Nanobody variants against putative oocyte-secreted protein 1 homolog

The target was the putative oocyte-secreted protein 1 homolog from Eutheria.

Target sequence: MKTILGFKGLFYLHSLIWTCAGDWSAIQVHCTQFWFFARIKPTIFYNLYVNPDEVFLGDGCHVTHVLPNVYYEFFYHPHDCGIVTQPLQEVLLLKTKIRYISRDSTVRSEMPLSCVVHKQKCQ

Starting nanobody (VHH), numbered sequentially along the chain: EVQLVESGGGLVQPGRSLTLSCAASGSTISNVAMGWYRQAPGKQRELVAAIFKTRTLYADSVKGRFTISRDNAKNSIYLQMNSLRPEDTALYYCARDPVTPFEEIYWGQGTQVTVSS

Folding the sequences together gives this model.
Amino acid sequence: MKTILGFKGLFYLHSLIWTCAGDWSAIQVHCTQFWFFARIKPTIFYNLYVNPDEVFLGDGCHVTHVLPNVYYEFFYHPHDCGIVTQPLQEVLLLKTKIRYISRDSTVRSEMPLSCVVHKQKCQ
Amino acid sequence: EVQLVESGGGLVQPGRSLTLSCAASGSTISNVAMGWYRQAPGKQRELVAAIFKTRTLYADSVKGRFTISRDNAKNSIYLQMNSLRPEDTALYYCARDPVTPFEEIYWGQGTQVTVSS
């Protein structure tokens, strides 16, 4: 089982990176071919409490809805915010990121996001 | 059960206006994405406009001409369509999307809009 050993090594490095980068339980992502949705908790970045004016989707898209101290939401067209659309055989892959930029611009962090859209069959 | 009933379609001349209505029953619409979609013969269904909380989205082809609105008290959404063009001819559907991976999208049966001389 040679691939299992290399796979375990890669998985360990990935786990270390994510422990330092952010909390995946603090994010929900949903999409269709028509819209992209993300919901984040203010604690999404490890050791940070982000304000809504400090977090952005992709190229600089602002939070679209705030429930104070509970969550922030992004609701955008899939072609907005610099979201990358990668067509695959049976699906579309939407790729983007959540960016944190502190108000004084001294602290920055990013969390990559992806969302799979299953293409509707043509009739 | 959730039901969506579209109304307000019809035949109109180019340059005229039309208002579509969608009345929802069986569930509230205030915390879900509501939208208008359209499908012309031989084409795929496309988003026309969506509203989610205070955020609105529009297809590029209708920006500046169409306006989506929501009335939570009437549990309804509307589409004001101004400066109609022949290419706006389609079957228009209302949809209720809870924006979660485990809940279903509900569709209305559609209302026909035909723009021709």

All structures and binding outcomes here were computed, not measured.

The first mutant, Asp97Ala in the binder's CDR3, gave a large predicted loss of affinity against its parent, the starting design. Asp97 had rested against target Trp35, and with alanine there the nanobody could not be placed reliably. The mutation removed both charge and reach, and either could have mattered.

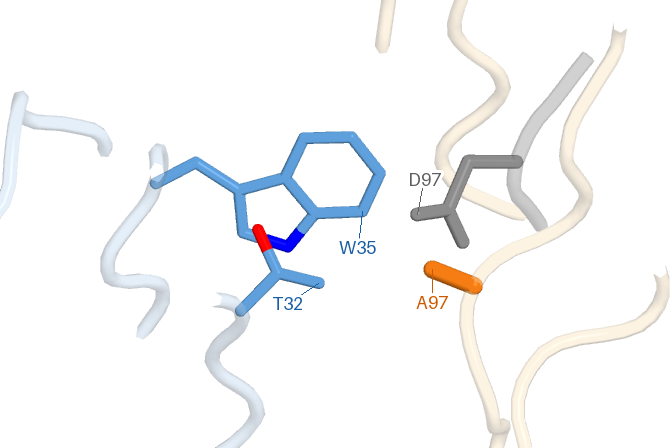
Close-up of Asp97Ala, with the old side chain in gray, the new one in orange, and target Thr32 and Trp35 in blue. Only one of the repeated predictions is pictured each time, with dashes for its possible hydrogen bonds; the text follows the consensus of the predictions, so the two can differ.

Thr100Leu, also in CDR3, left predicted affinity about level, and the parent was kept. Threonine had only grazed target His30, and leucine found no lasting partner. The position seemed too peripheral for extra hydrophobic surface to count.

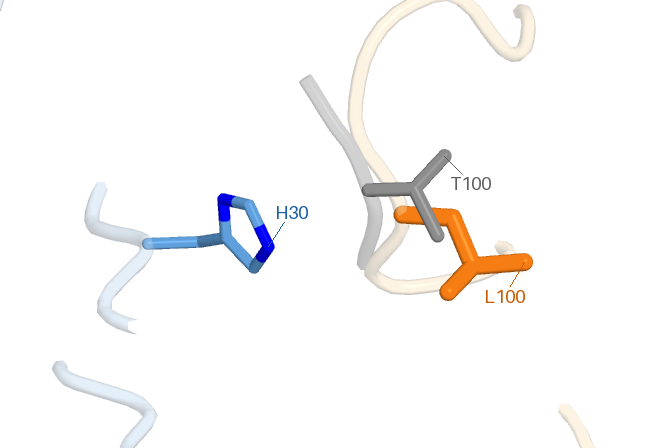
Thr100Leu, shown with target His30.

With Arg55Asn in CDR2, predicted affinity fell. Arginine had lain along target Thr64, Phe75 and Tyr76 and hydrogen-bonded to the Phe75 backbone. Asparagine kept that bond and the packing against Thr64 and Phe75 but no longer reached Tyr76, suggesting that arginine's length contributed.

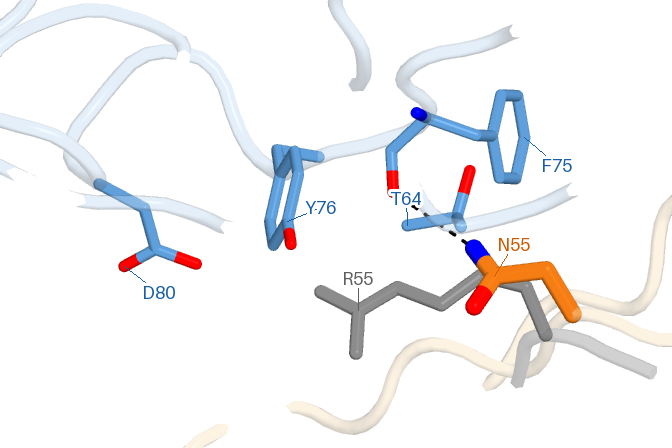
Arg55Asn, shown with target Thr64, Phe75, Tyr76 and Asp80.

The CDR2 mutation Phe52Ile made little difference to predicted affinity and was not carried forward. Phenylalanine had sat against target Phe37 and Phe75; isoleucine touched these and Trp35 in a shifted pose. Binder Ala33 moved from target Phe75 to Trp35, while binder Arg55 took over from Lys53 both the contact with target His65 and the salt bridge to Glu73. These exchanges apparently balanced out.

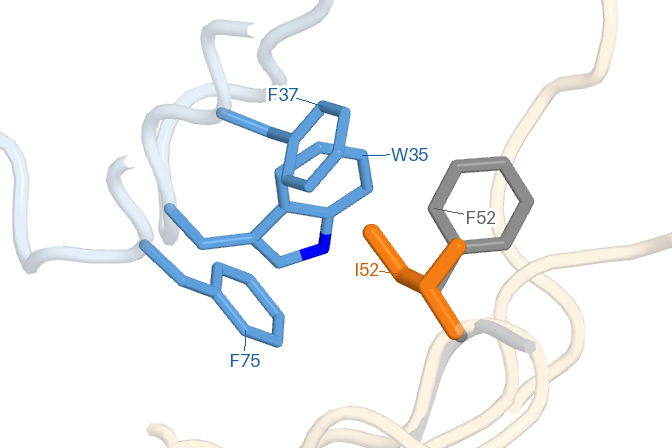
Phe52Ile with target Trp35, Phe37 and Phe75, the old binder laid onto the new pose.

Predicted affinity fell sharply for Leu57Asn in CDR2. Leucine had covered target Phe75, Tyr76 and His77, whereas the mutant had no dependable bound pose. A small polar amide was probably a poor substitute for a hydrocarbon side chain against these rings.

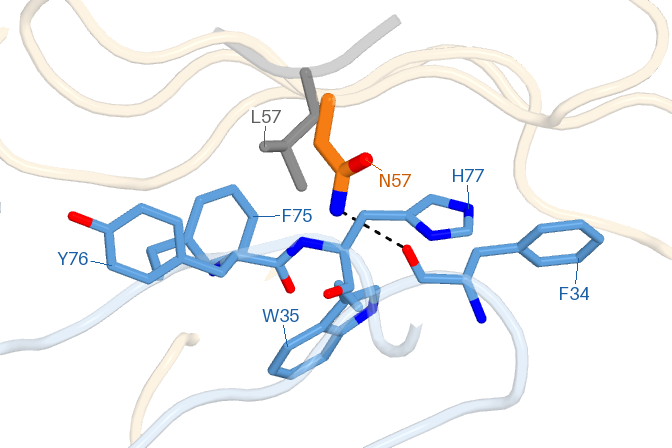
Leu57Asn, shown with target Phe34, Trp35, Phe75, Tyr76 and His77.

Phe52Met produced a large predicted loss, and no trustworthy complex emerged. Methionine is hydrophobic, like the tolerated isoleucine, so hydrophobicity alone did not seem to satisfy target Phe37 and Phe75. Its flexible chain may have offered a less defined packing surface than a ring or a branched hydrocarbon.

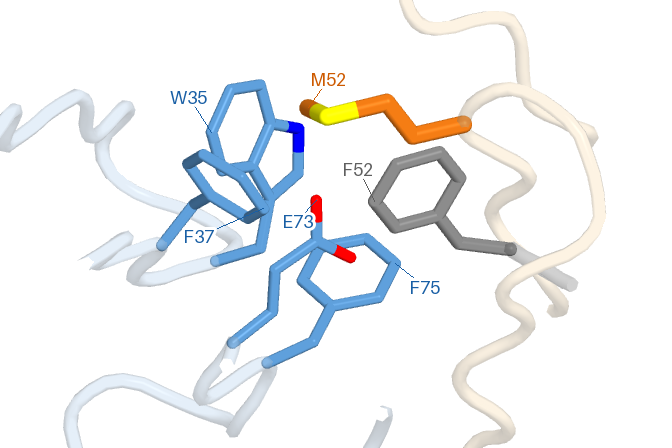
Phe52Met, shown with target Trp35, Phe37, Glu73 and Phe75.

At the same position, Phe52His lowered predicted affinity. Histidine met target Phe37 and Phe75 just as phenylalanine had, so the contacts did not explain the result. Its smaller, more polar ring may have been less suited to burial there.

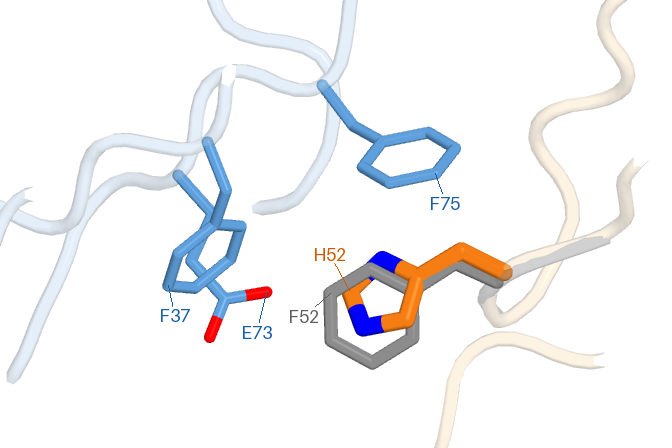
Phe52His, shown with target Phe37, Glu73 and Phe75.

Back in CDR3, Asp97Ile caused a steep fall in predicted affinity. A hydrophobic side chain might have been expected to suit target Trp35, aspartate's neighbour, yet the mutant's placement was uncertain. Together with the alanine result, this suggested that the position needed a polar or charged group.

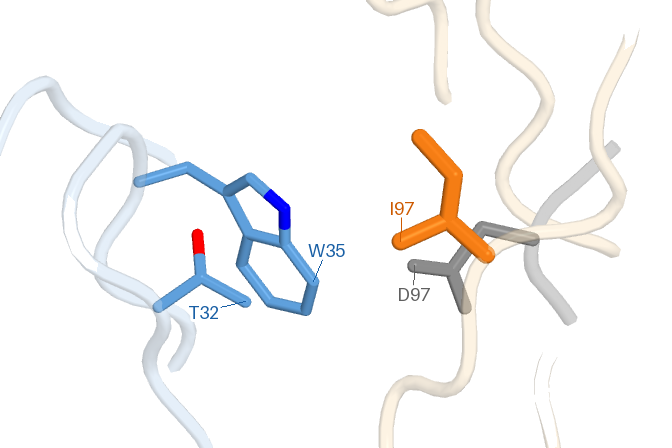
Asp97Ile, shown with target Thr32 and Trp35.

Ala33Val in CDR1 brought a predicted gain. Alanine had touched only target Phe75, while valine kept that contact and also reached Trp35. Its added methyl groups plausibly filled space beside these aromatic side chains without burying anything polar. This mutant became the parent.

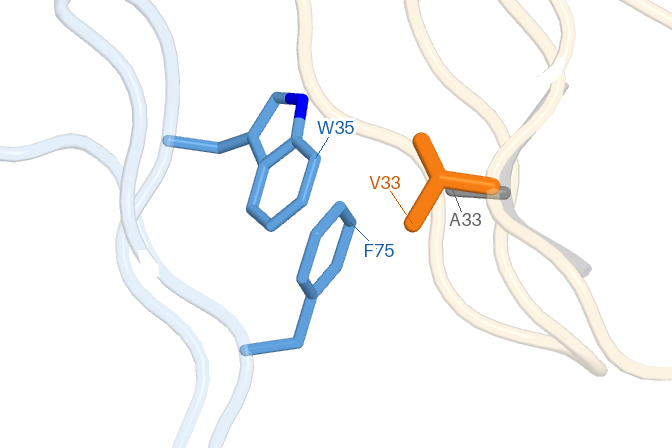
Ala33Val, shown with target Trp35 and Phe75.

On the Val33 parent, Leu57Val gave a predicted loss. Valine still lay against target Phe75 and Tyr76 but lost His77, and the parent's hydrogen bond from the backbone of binder Tyr58 to His77 also disappeared. Leucine's extra length appeared to help hold this stretch of CDR2 against the target.

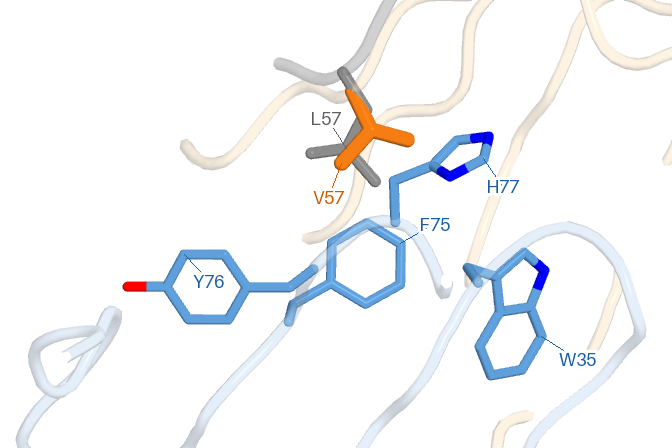
Leu57Val, shown with target Trp35, Phe75, Tyr76 and His77.

For Arg55Asp, predicted affinity dropped. Aspartate stayed against target Thr64 and formed a hydrogen bond to it, but gave up the packing with Phe75 and Tyr76 and the bond to the Phe75 backbone. As with asparagine, shorter reach was a likely cause, though the reversed charge could have contributed.

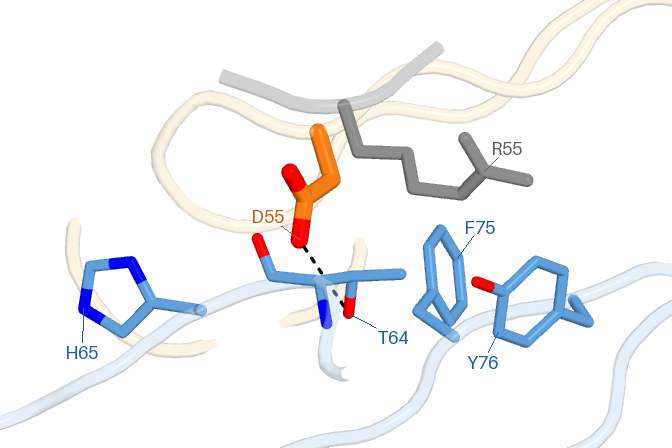
Arg55Asp, shown with target Thr64, His65, Phe75 and Tyr76.

The Phe52Thr mutant showed a large predicted loss. In this parent, phenylalanine had contacted target Phe37, Glu73 and Phe75; with threonine, no binding arrangement could be assigned with confidence. Threonine is branched like isoleucine but smaller and polar, and probably supplied too little nonpolar surface.

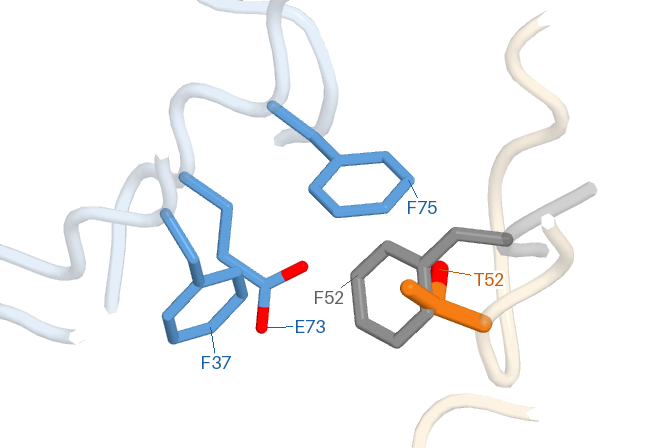
Phe52Thr, shown with target Phe37, Glu73 and Phe75.

Predicted affinity was essentially unchanged by Lys53Arg in CDR2, so lysine stayed. Both side chains leaned on target His65, formed a salt bridge with Glu73 and sat near the like charge of Arg39. The swap seemed to preserve the attraction and the possible repulsion alike.

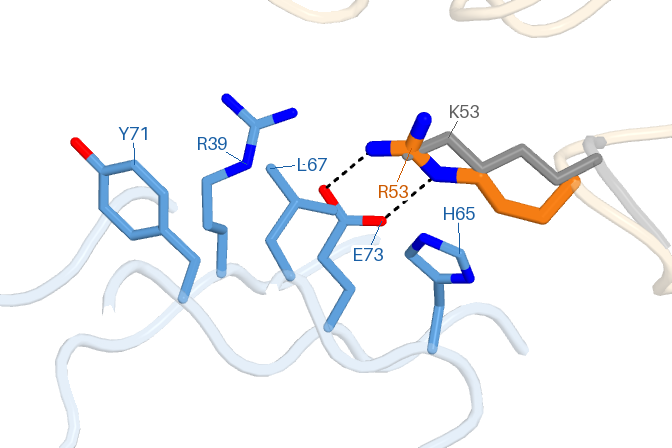
Lys53Arg, shown with target Arg39, His65, Leu67, Tyr71 and Glu73.

Tyr58Phe, further along CDR2, gave neither a clear predicted gain nor a loss and was not retained. Either residue hydrogen-bonded to target His77 through its own backbone, which likely explained why the tyrosine hydroxyl was dispensable.

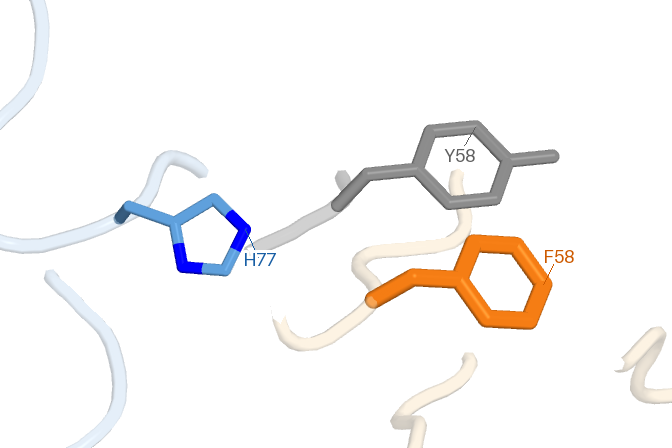
Tyr58Phe, shown with target His77.

With Phe52Tyr, predicted affinity rose. Tyrosine preserved the ring's contacts with target Phe37, Glu73 and Phe75 and added hydrogen bonds to Arg39 and Glu73. The backbone of binder Val99 also gained a hydrogen bond to target Gln28. Unlike histidine or threonine, tyrosine offered polarity at the tip of a full benzene ring, which probably let it serve aromatic and charged neighbours together. The mutant carrying Val33 and Tyr52 became the parent.

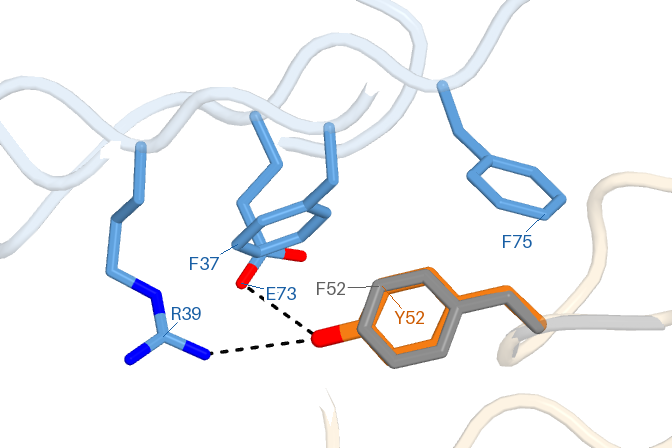
Phe52Tyr with target Phe37, Arg39, Glu73 and Phe75, the old binder laid onto the new pose.

Val99Asp in CDR3 led to a predicted loss. Valine had nestled against target His30, Trp35 and Phe37, with its backbone bonded to Gln28. Aspartate held no consistent contact with the target, and the pose moved. The cost of stripping water from a carboxylate beside this largely aromatic patch was a plausible reason.

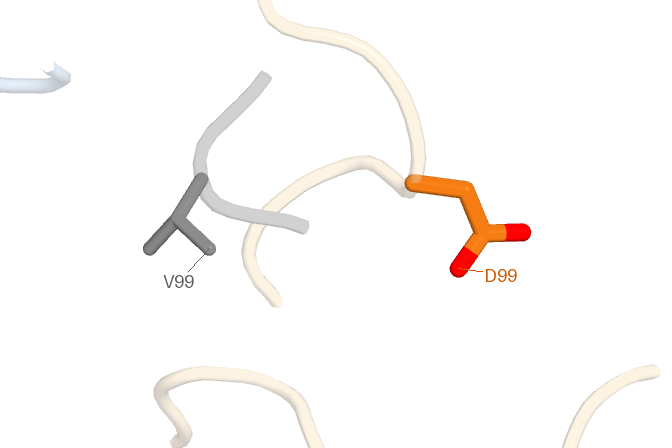
Val99Asp, with the old binder laid onto the new pose and no target residue near enough to be drawn.

Leu57Gln sent predicted affinity far below the parent's. Glutamine still touched target Phe75 and His77 but lost Tyr76, the nanobody shifted, and the backbone of binder Tyr58 lost its bond to His77. Since glutamine is long enough to replace leucine, polarity was the likelier problem. That fitted the large predicted loss with asparagine and the milder one with valine.

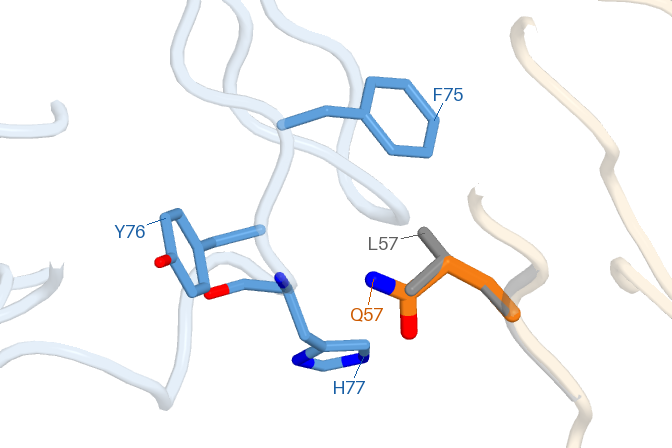
Leu57Gln with target Phe75, Tyr76 and His77, the old binder laid onto the new pose.

Asp97Glu yielded a predicted gain and was kept. In the parent, aspartate had rested on target Trp35 and hydrogen-bonded to His30. Glutamate both packed against and hydrogen-bonded to Trp35, while binder Pro101 regained a contact with target His30 seen in the starting design. The extra methylene may have better positioned the carboxylate, a group that alanine and isoleucine both lacked.

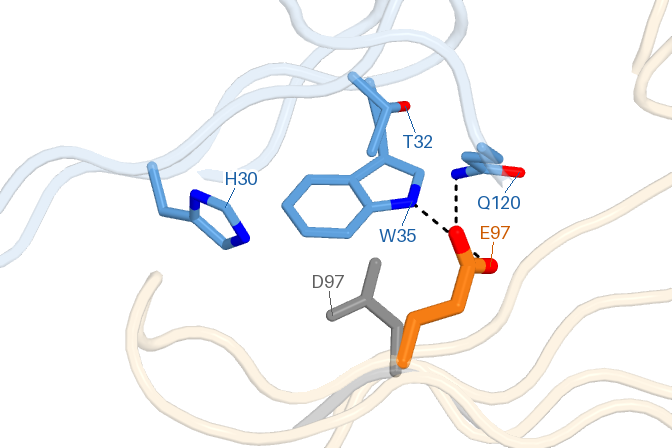
Asp97Glu, shown with target His30, Thr32, Trp35 and Gln120.

The best design overall combined Ala33Val, Phe52Tyr and Asp97Glu. It showed a large predicted gain over the starting nanobody, and its interface was modelled with confidence.

Final sequence: EVQLVESGGGLVQPGRSLTLSCAASGSTISNVVMGWYRQAPGKQRELVAAIYKTRTLYADSVKGRFTISRDNAKNSIYLQMNSLRPEDTALYYCAREPVTPFEEIYWGQGTQVTVSS

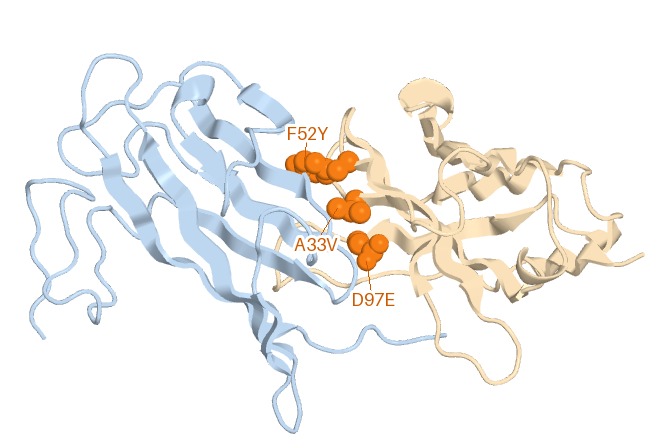
The whole final complex, with the target in pale blue, the binder in pale orange and the side chains that differ from the start as orange spheres.

The predictions favored a binder that covered the target's aromatic strand residues Trp35, Phe37, Phe75 and Tyr76 with well-fitted nonpolar surface and placed polar groups where they had partners. On the binder, that meant a small branched hydrophobe, valine, at 33; tyrosine at 52, bonding to target Arg39 and Glu73; a long arginine at 55; leucine at 57; an acid at 97, preferably glutamate; and nonpolar valine at 99. Lysine and arginine served about equally at 53 opposite target Glu73, and the swaps tried at 58 and 100 mattered little. Binder framework residues Tyr37 and Leu47 lay against target Phe34 but were not varied. The predictions disfavored shorter side chains at 55 and 57, amides at 57, methionine, histidine or threonine at 52, aspartate at 99, and nonpolar replacements for the acid at 97.